Designing a minibinder against a Gordonia putative pterin-4-alpha-carbinolamine dehydratase

The starting design is a 72-residue minibinder: DIIIAILKLEAEDDDGDPLILIAILRYDKDDNLIGISAKFYDEDGNELEFDDDYTLRIPSDSLYEAYRAIDD

Its target is a putative pterin-4-alpha-carbinolamine dehydratase from Gordonia: MGDQHYTTLTEAQAAAQAPEGWFVGDGELSAGYRTGSMIKGLDFVNRVVIAAEAVNHHPDVELSYGVVGFTLSTHATGGLTTADVGLAQTIAEIAAARGLTPEPRNTA

A model of the two together, with the target as the first chain:
Amino acid sequence: MGDQHYTTLTEAQAAAQAPEGWFVGDGELSAGYRTGSMIKGLDFVNRVVIAAEAVNHHPDVELSYGVVGFTLSTHATGGLTTADVGLAQTIAEIAAARGLTPEPRNTA
Amino acid sequence: DIIIAILKLEAEDDDGDPLILIAILRYDKDDNLIGISAKFYDEDGNELEFDDDYTLRIPSDSLYEAYRAIDD
Repeated sequence: MGDQHYTTLTEAQAAAQAPEGWFVGDGELSAGYRTGSMIKGLDFVNRVVIAAEAVNHHPDVELSYGVVGFTLSTHATGGLTTADVGLAQTIAEIAAARGLTPEPRNTA
Repeated sequence: DIIIAILKLEAEDDDGDPLILIAILRYDKDDNLIGISAKFYDEDGNELEFDDDYTLRIPSDSLYEAYRAIDD
């Protein structure tokens, strides 16, 4: 029973379920992680890609020196679903296991 | 045993130009990263220099290909 099953979320619902350091806006859920080097960034991206493949849901990734950024949305719905929040939570767990810190949030 | 992950990512550079990242990551049996190499190619297949100041964008659509092999 490991089939993909997505439930649409409002931005408010997604924000309430989002891990620390993740932001909701414009139908997207996003965060960055300080990895400290390109090598650590690639290691982190590889681990995230493996998790994303396991659930057949993938983030947009921005890889730069010292920081990896993730942006999630469900392209089929044009918005956010439980798959987006679920993967964000998994990314946060992978990050925490590796001692990675989310970027400071923007203040509104 | 050594676990080799080959990560092929369709990416874009800072200017939005397409490129392909191929990374080979080596892990020990305890899931520690013990080696990494990465190469970048333009859309014509020419190898590009890797730059630590470089920012890559890796879109979510079917651009993630990961292959895992166990070397012993």

The binder lays Leu7, Leu21, Leu25, Tyr27 and Ile36 from its strands against a target helix, while its loop residue Asp31 forms a salt bridge with target Arg47. Alongside, binder Leu56 and Ile58 pair backbone to backbone with a target strand at Leu63 and Val61. All structures and binding effects here are computed and would need testing by experiment.

Each round is compared with the reference, the best design so far. Replacements carry forward only when they produce a new reference.

1. Q: What does Ile36Met do in the binder's third strand? A: Predicted binding is about the same. Methionine rests against target Ile39 and Leu42 as isoleucine does, suggesting that either can cover this hydrophobic patch.

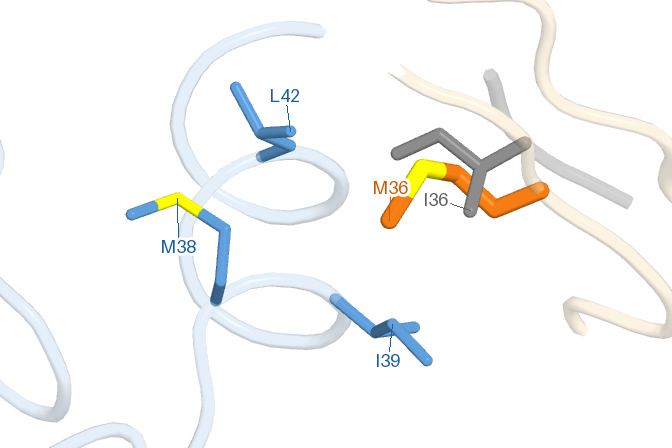
Ile36Met beside target Met38, Ile39 and Leu42, with the old side chain gray, the new one orange and target residues blue. Dashes in these pictures mark polar contacts in a single prediction; a bond that most other predictions lack is treated as absent in the text.

2. Q: How do Asp52Ile, Ile58His and Pro59Tyr fare together? A: Predicted binding is much weaker. In the reference, binder Asp52 contacts target Tyr65, Ile58 lies against target Val61, and binder Pro59 only grazes the target. The variant cannot be placed reliably. Polar histidine may suit the valine poorly, but its effect is not isolated.

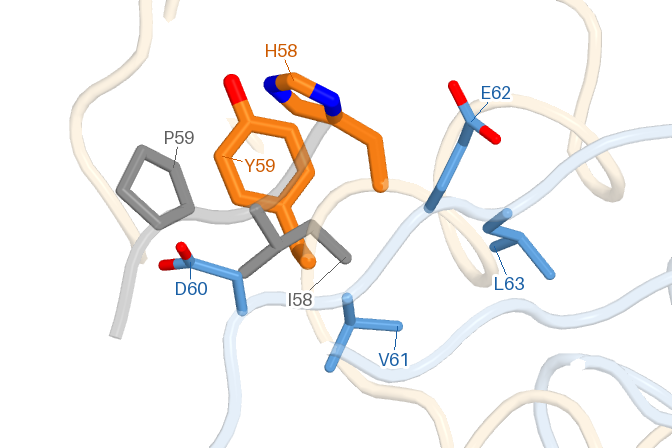
Ile58His and Pro59Tyr, overlaid on the reference pose, near target Asp60, Val61, Glu62 and Leu63.

3. Q: What follows from Tyr27Gln, Ile58Leu and Ala66Phe? A: They weaken predicted binding. Binder Leu58 keeps the strand pairing and Phe66 meets target Val49, but Gln27 lacks tyrosine's hydrogen bonds to target Asp43 and Asn46. The salt bridge to target Arg47 also disappears. These polar losses plausibly outweigh the added packing.

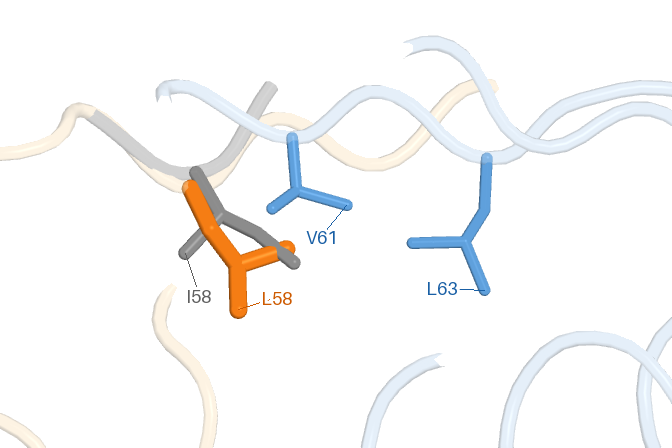
Ile58Leu with target Val61 and Leu63.

4. Q: What happens with Leu7His, Asp31Lys and Tyr64Trp? A: The result is much weaker predicted binding, with no dependable pose. Binder Leu7 and Tyr64 originally touch target Val49, and Asp31 pairs with target Arg47. Lysine could repel that arginine, although any of the replacements may contribute.

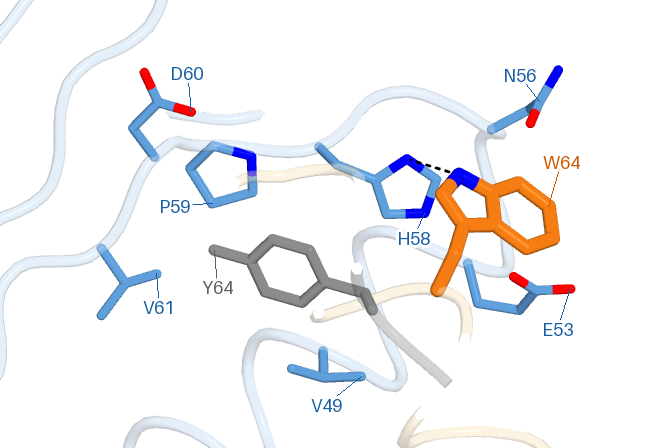
Tyr64Trp among target residues including Val49, Glu53 and His58.

5. Q: Do Ile20Thr, Tyr64Phe and Ala69Val make a difference? A: Predicted binding is essentially unchanged. Binder positions 20 and 69 have no lasting target contact before or after. Phe64 retains target Val49 and adds target His58, so the tyrosine hydroxyl seems dispensable here.

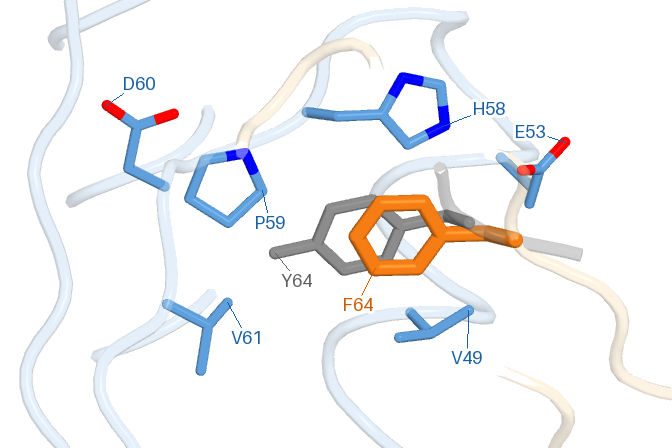
Tyr64Phe near target Val49, Glu53 and His58.

6. Q: How does the design respond to Ala5Ile, Leu7Met and Ile58Arg? A: Its predicted binding is far weaker. The original binder residues sit by target Asn46, Val49 and Val61, but the variant's placement is uncertain. A charged arginine beside hydrophobic target Val61 is one possible cause, echoing round 2.

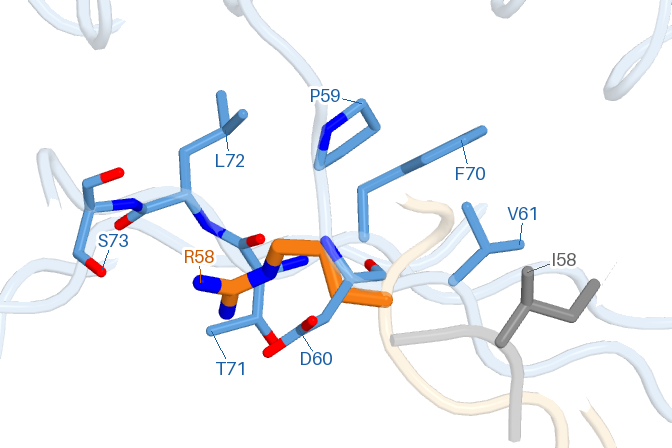
Ile58Arg, overlaid on the reference pose, near target Asp60, Val61 and Phe70.

7. Q: What does Tyr27Phe do alone? A: Predicted binding becomes weaker. Binder Tyr27 hydrogen-bonds to target Asp43 and Asn46 and leans on target Arg47. Phenylalanine keeps the ring yet yields no reliable pose, which suggests that the hydroxyl helps anchor the binder.

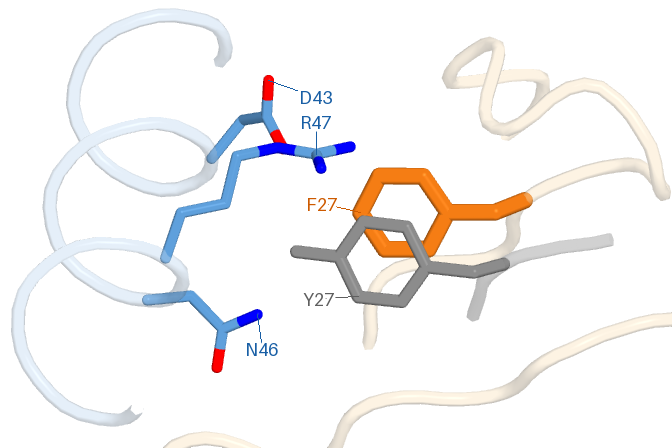
Tyr27Phe with target Asp43, Asn46 and Arg47.

8. Q: What if Tyr27Phe comes with Leu9Phe and Ser60Thr? A: Predicted binding is much weaker, and the pose is again unresolved. In the reference, binder Leu9 brushes target Val45, while Ser60 fits against a target loop and hydrogen-bonds to target Asp60. Extra bulk at either site may compound the missing hydroxyl.

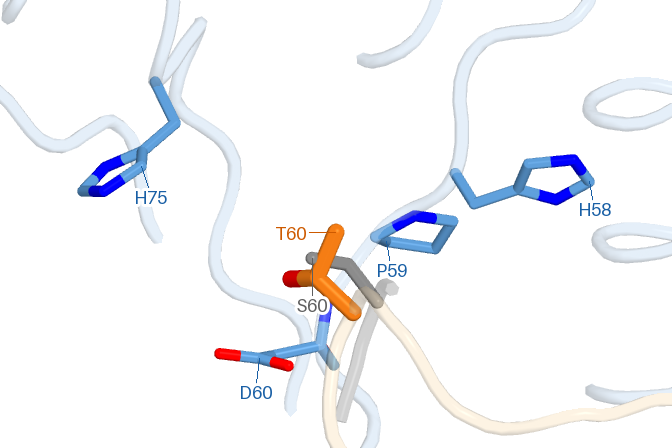
Ser60Thr with target His58, Pro59, Asp60 and His75.

9. Q: What is the effect of Tyr54Lys in a binder loop? A: Predicted binding is stronger, and this design becomes the reference. Both side chains only skim target Leu63, Ser64 and Tyr65, and a faint contact with target Met38 goes. The contacts do not explain the gain.

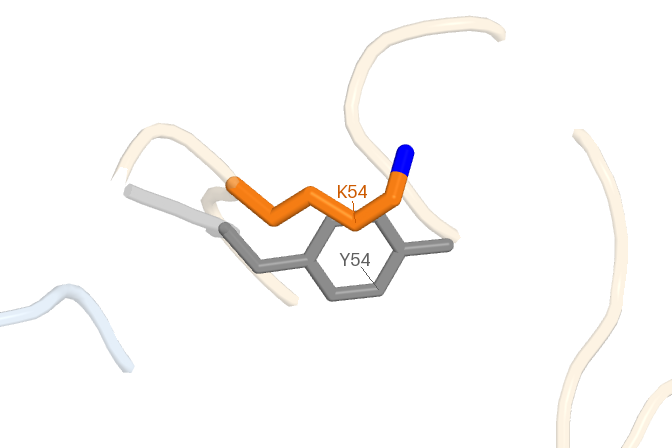
Tyr54Lys, with no target residue close enough to draw.

10. Q: With Lys54 in place, how does the binder's Leu63Arg fare? A: It gives weaker predicted binding. The leucine nestles against target Val49, Pro59 and Val61, whereas arginine holds no steady contact. This nonpolar patch probably disfavors a charge, and packing gained by binder Leu21 and Tyr64 does not appear to compensate.

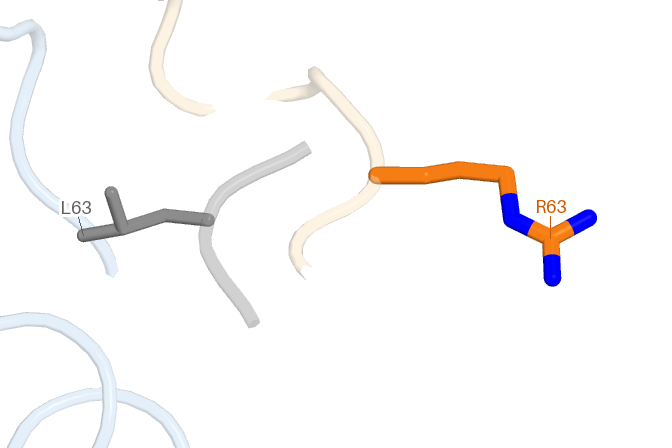
Leu63Arg, with the old binder overlaid on the new pose and no target residue close enough to draw.

11. Q: What comes of Lys54Gly? A: Predicted binding weakens. Glycine has the same glancing contacts as lysine, but binder Leu63 loses target Pro59 and Val61, while Leu21 gains target Leu42. A more flexible loop might shift the fit, though the local contacts offer no explanation.

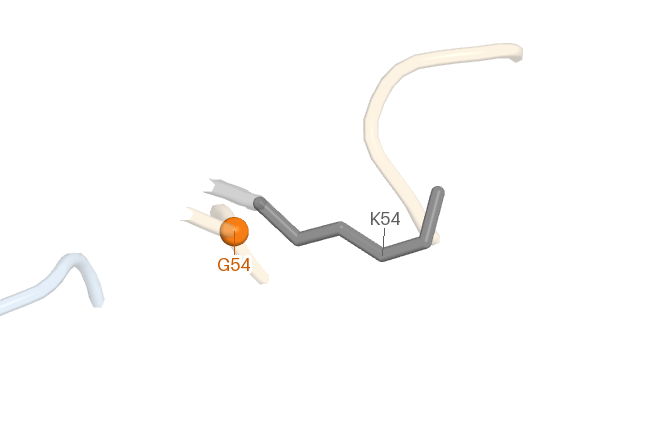
Lys54Gly, with no target residue near enough to show.

12. Q: How do Ala5Ser, Tyr64Gln and Ala66Thr fare together? A: Predicted binding is much stronger, and all three enter the reference. Where the alanines made little or no contact, binder Ser5 and Thr66 hydrogen-bond to target Asn46. Thr66 also meets target Val49 and Ile50 and makes a backbone hydrogen bond with target Glu53. Gln64, replacing a tyrosine that now barely reaches the target, contacts target Val49 and His58 and hydrogen-bonds to the backbone of target Pro59. Together these gains seem to outweigh the lost packing of binder Leu63, but no single replacement can take the credit.

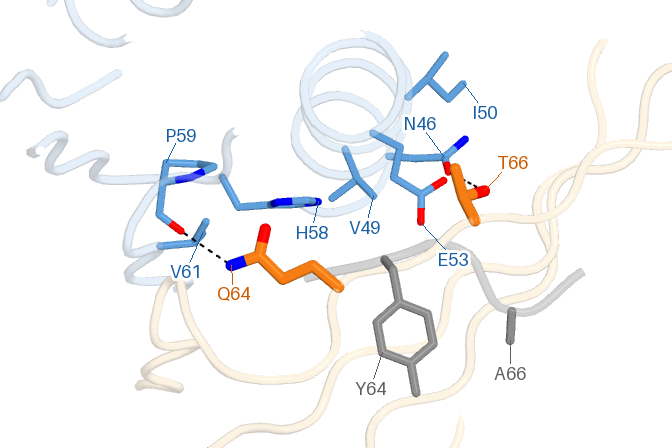
Tyr64Gln and Ala66Thr near target Asn46, Val49, Ile50, Glu53, His58 and Pro59.

13. Q: What does Leu48Ile do in a binder loop? A: It leaves predicted binding weaker. Neither residue steadily touches the target, so the effect is presumably indirect. Binder Ser60 loses a hydrogen bond to target Asp60 and Gln64 loses its packing, although binder Leu63 regains some contact.

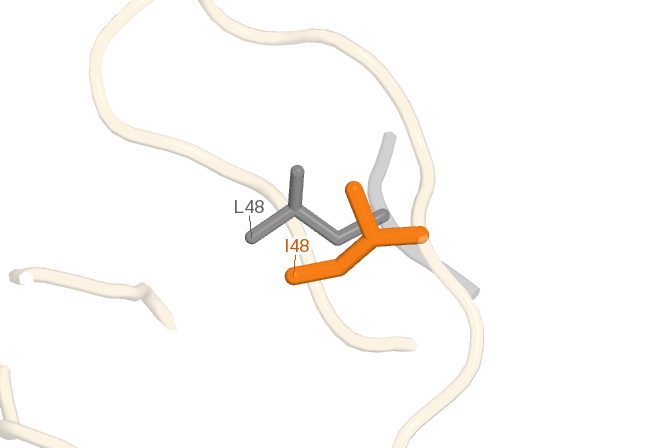
Leu48Ile, with no target residue within drawing range.

14. Q: What is the effect of Leu33Phe? A: Weaker predicted binding results. Binder Leu33 rests on target Asp43, and phenylalanine keeps that contact while adding target Ile39. The contacts alone do not explain the decline, though the rigid ring may fit less comfortably.

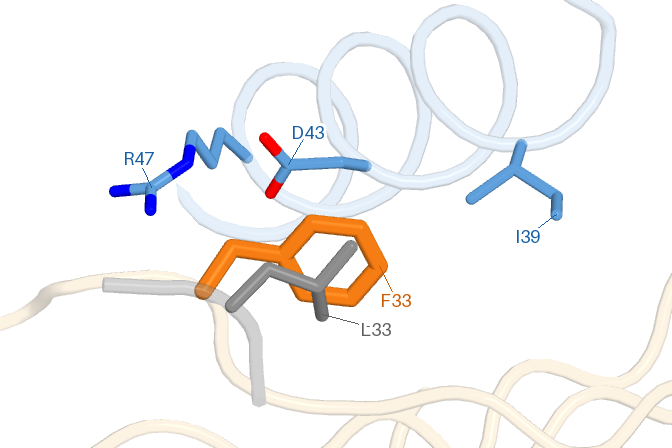
Leu33Phe with target Ile39, Asp43 and Arg47.

15. Q: What happens with Ile36Ala? A: Predicted binding is weaker. Alanine reaches target Ile39 but no longer Leu42. Binder Ala23 and Leu63 pick up contacts, while binder Ser60 and Gln64 lose hydrogen bonds. Since methionine is tolerated, this site appears to need a sizeable hydrophobic side chain.

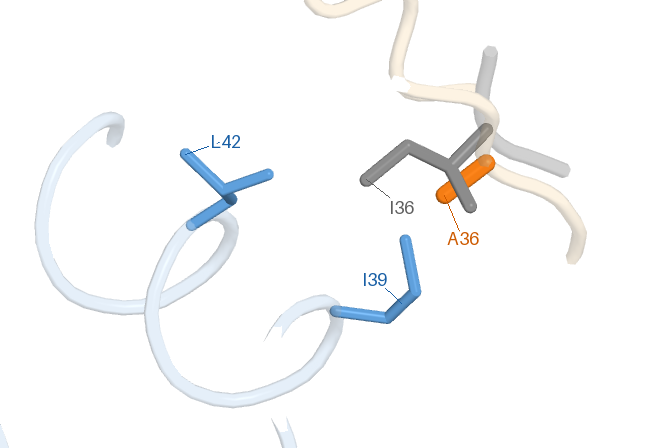
Ile36Ala with target Ile39 and Leu42.

16. Q: Does Tyr41Phe make a difference? A: Predicted binding stays about level. Neither ring at this binder position has a lasting target contact, so removing the hydroxyl probably costs the interface little.

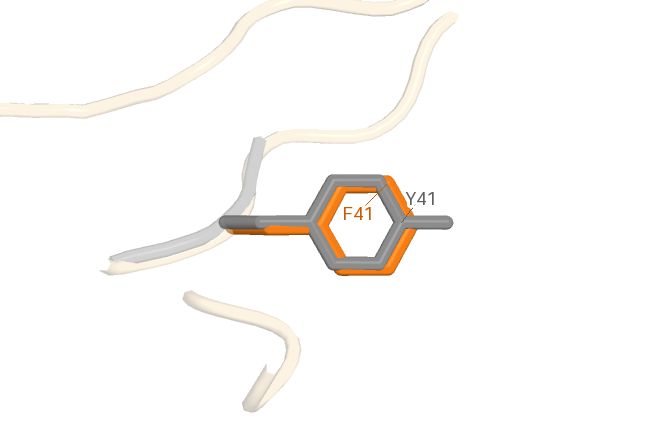
Tyr41Phe, with no target residue near enough to draw.

17. Q: What if Leu33Phe is joined by Ile34Leu and Ser37Glu? A: The combination weakens predicted binding. Binder Phe33 again adds target Ile39, while positions 34 and 37 remain without steady contacts. Binder Asp31 loses its salt bridge to target Arg47, and Gln64 loses its hold on target Val49 and Pro59. Given round 14, Phe33 could account for the decline.

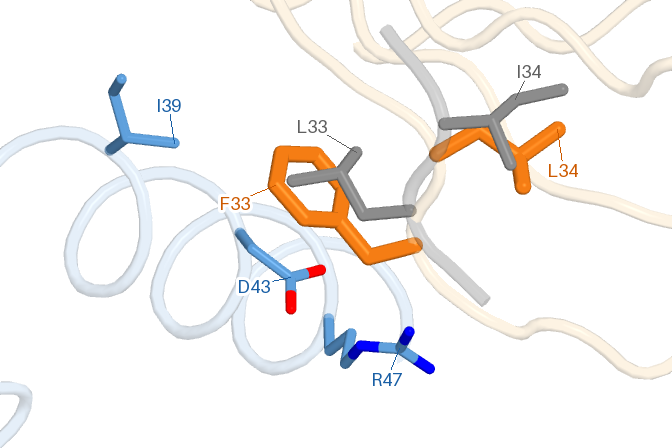
Leu33Phe and Ile34Leu with target Ile39, Asp43 and Arg47.

18. Q: What follows from Leu33Val, Asp52Ala and Glu65Tyr? A: Predicted binding is much weaker. Binder Val33 still touches target Asp43, but Ala52 largely gives up target Tyr65. Replacing binder Glu65 removes a like charge near target Glu53, yet Thr66 loses its backbone hydrogen bond to that residue. These losses may outweigh any relief of repulsion, though the causes cannot be separated.

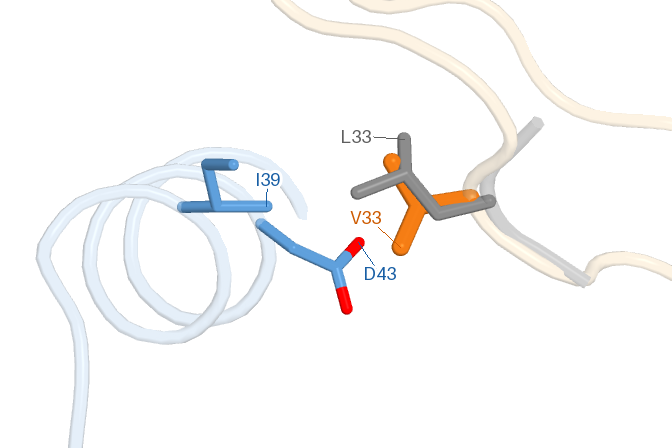
Leu33Val with target Ile39 and Asp43.

The best design comes from round 12 and carries Ala5Ser, Tyr54Lys, Tyr64Gln and Ala66Thr. Its interface is confidently modelled, and its predicted binding is much stronger than the starting design's.

Its sequence is: DIIISILKLEAEDDDGDPLILIAILRYDKDDNLIGISAKFYDEDGNELEFDDDKTLRIPSDSLQETYRAIDD

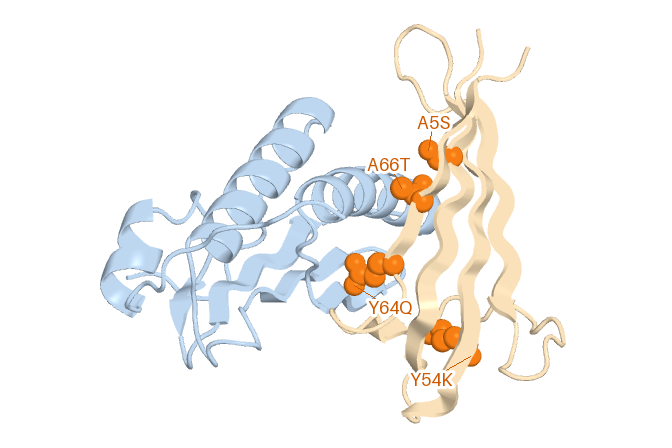
The final complex, with the target pale blue, the binder pale orange and side chains that differ from the start as orange spheres.

The predictions favor a binder that meets the target helix's polar residues with polar partners: Tyr27 with its hydroxyl for target Asp43 and Asn46, and acidic Asp31 for target Arg47 and Arg98. They also favor, as a set, small hydroxyl-bearing residues at binder positions 5 and 66 around target Asn46, and glutamine at 64 reaching the target loop.

Hydrophobic support in the models comes from binder Leu7, Leu21, Leu25 and Phe50, with leucine preferred at 33 and isoleucine or methionine at 36. Binder Leu56 and Ile58 maintain the strand pairing, with Ser60 bonding to target Asp60 beside them. Lysine is favored at binder position 54 for reasons the contacts leave open.

On the binder, the predictions argue against removing the hydroxyl at 27, shrinking 36 to alanine, or placing phenylalanine at 33, isoleucine at 48, glycine at 54 or arginine at 63. Polar or charged residues at 58 and charge reversal at 31 also look unfavorable, although that evidence comes only from combined replacements.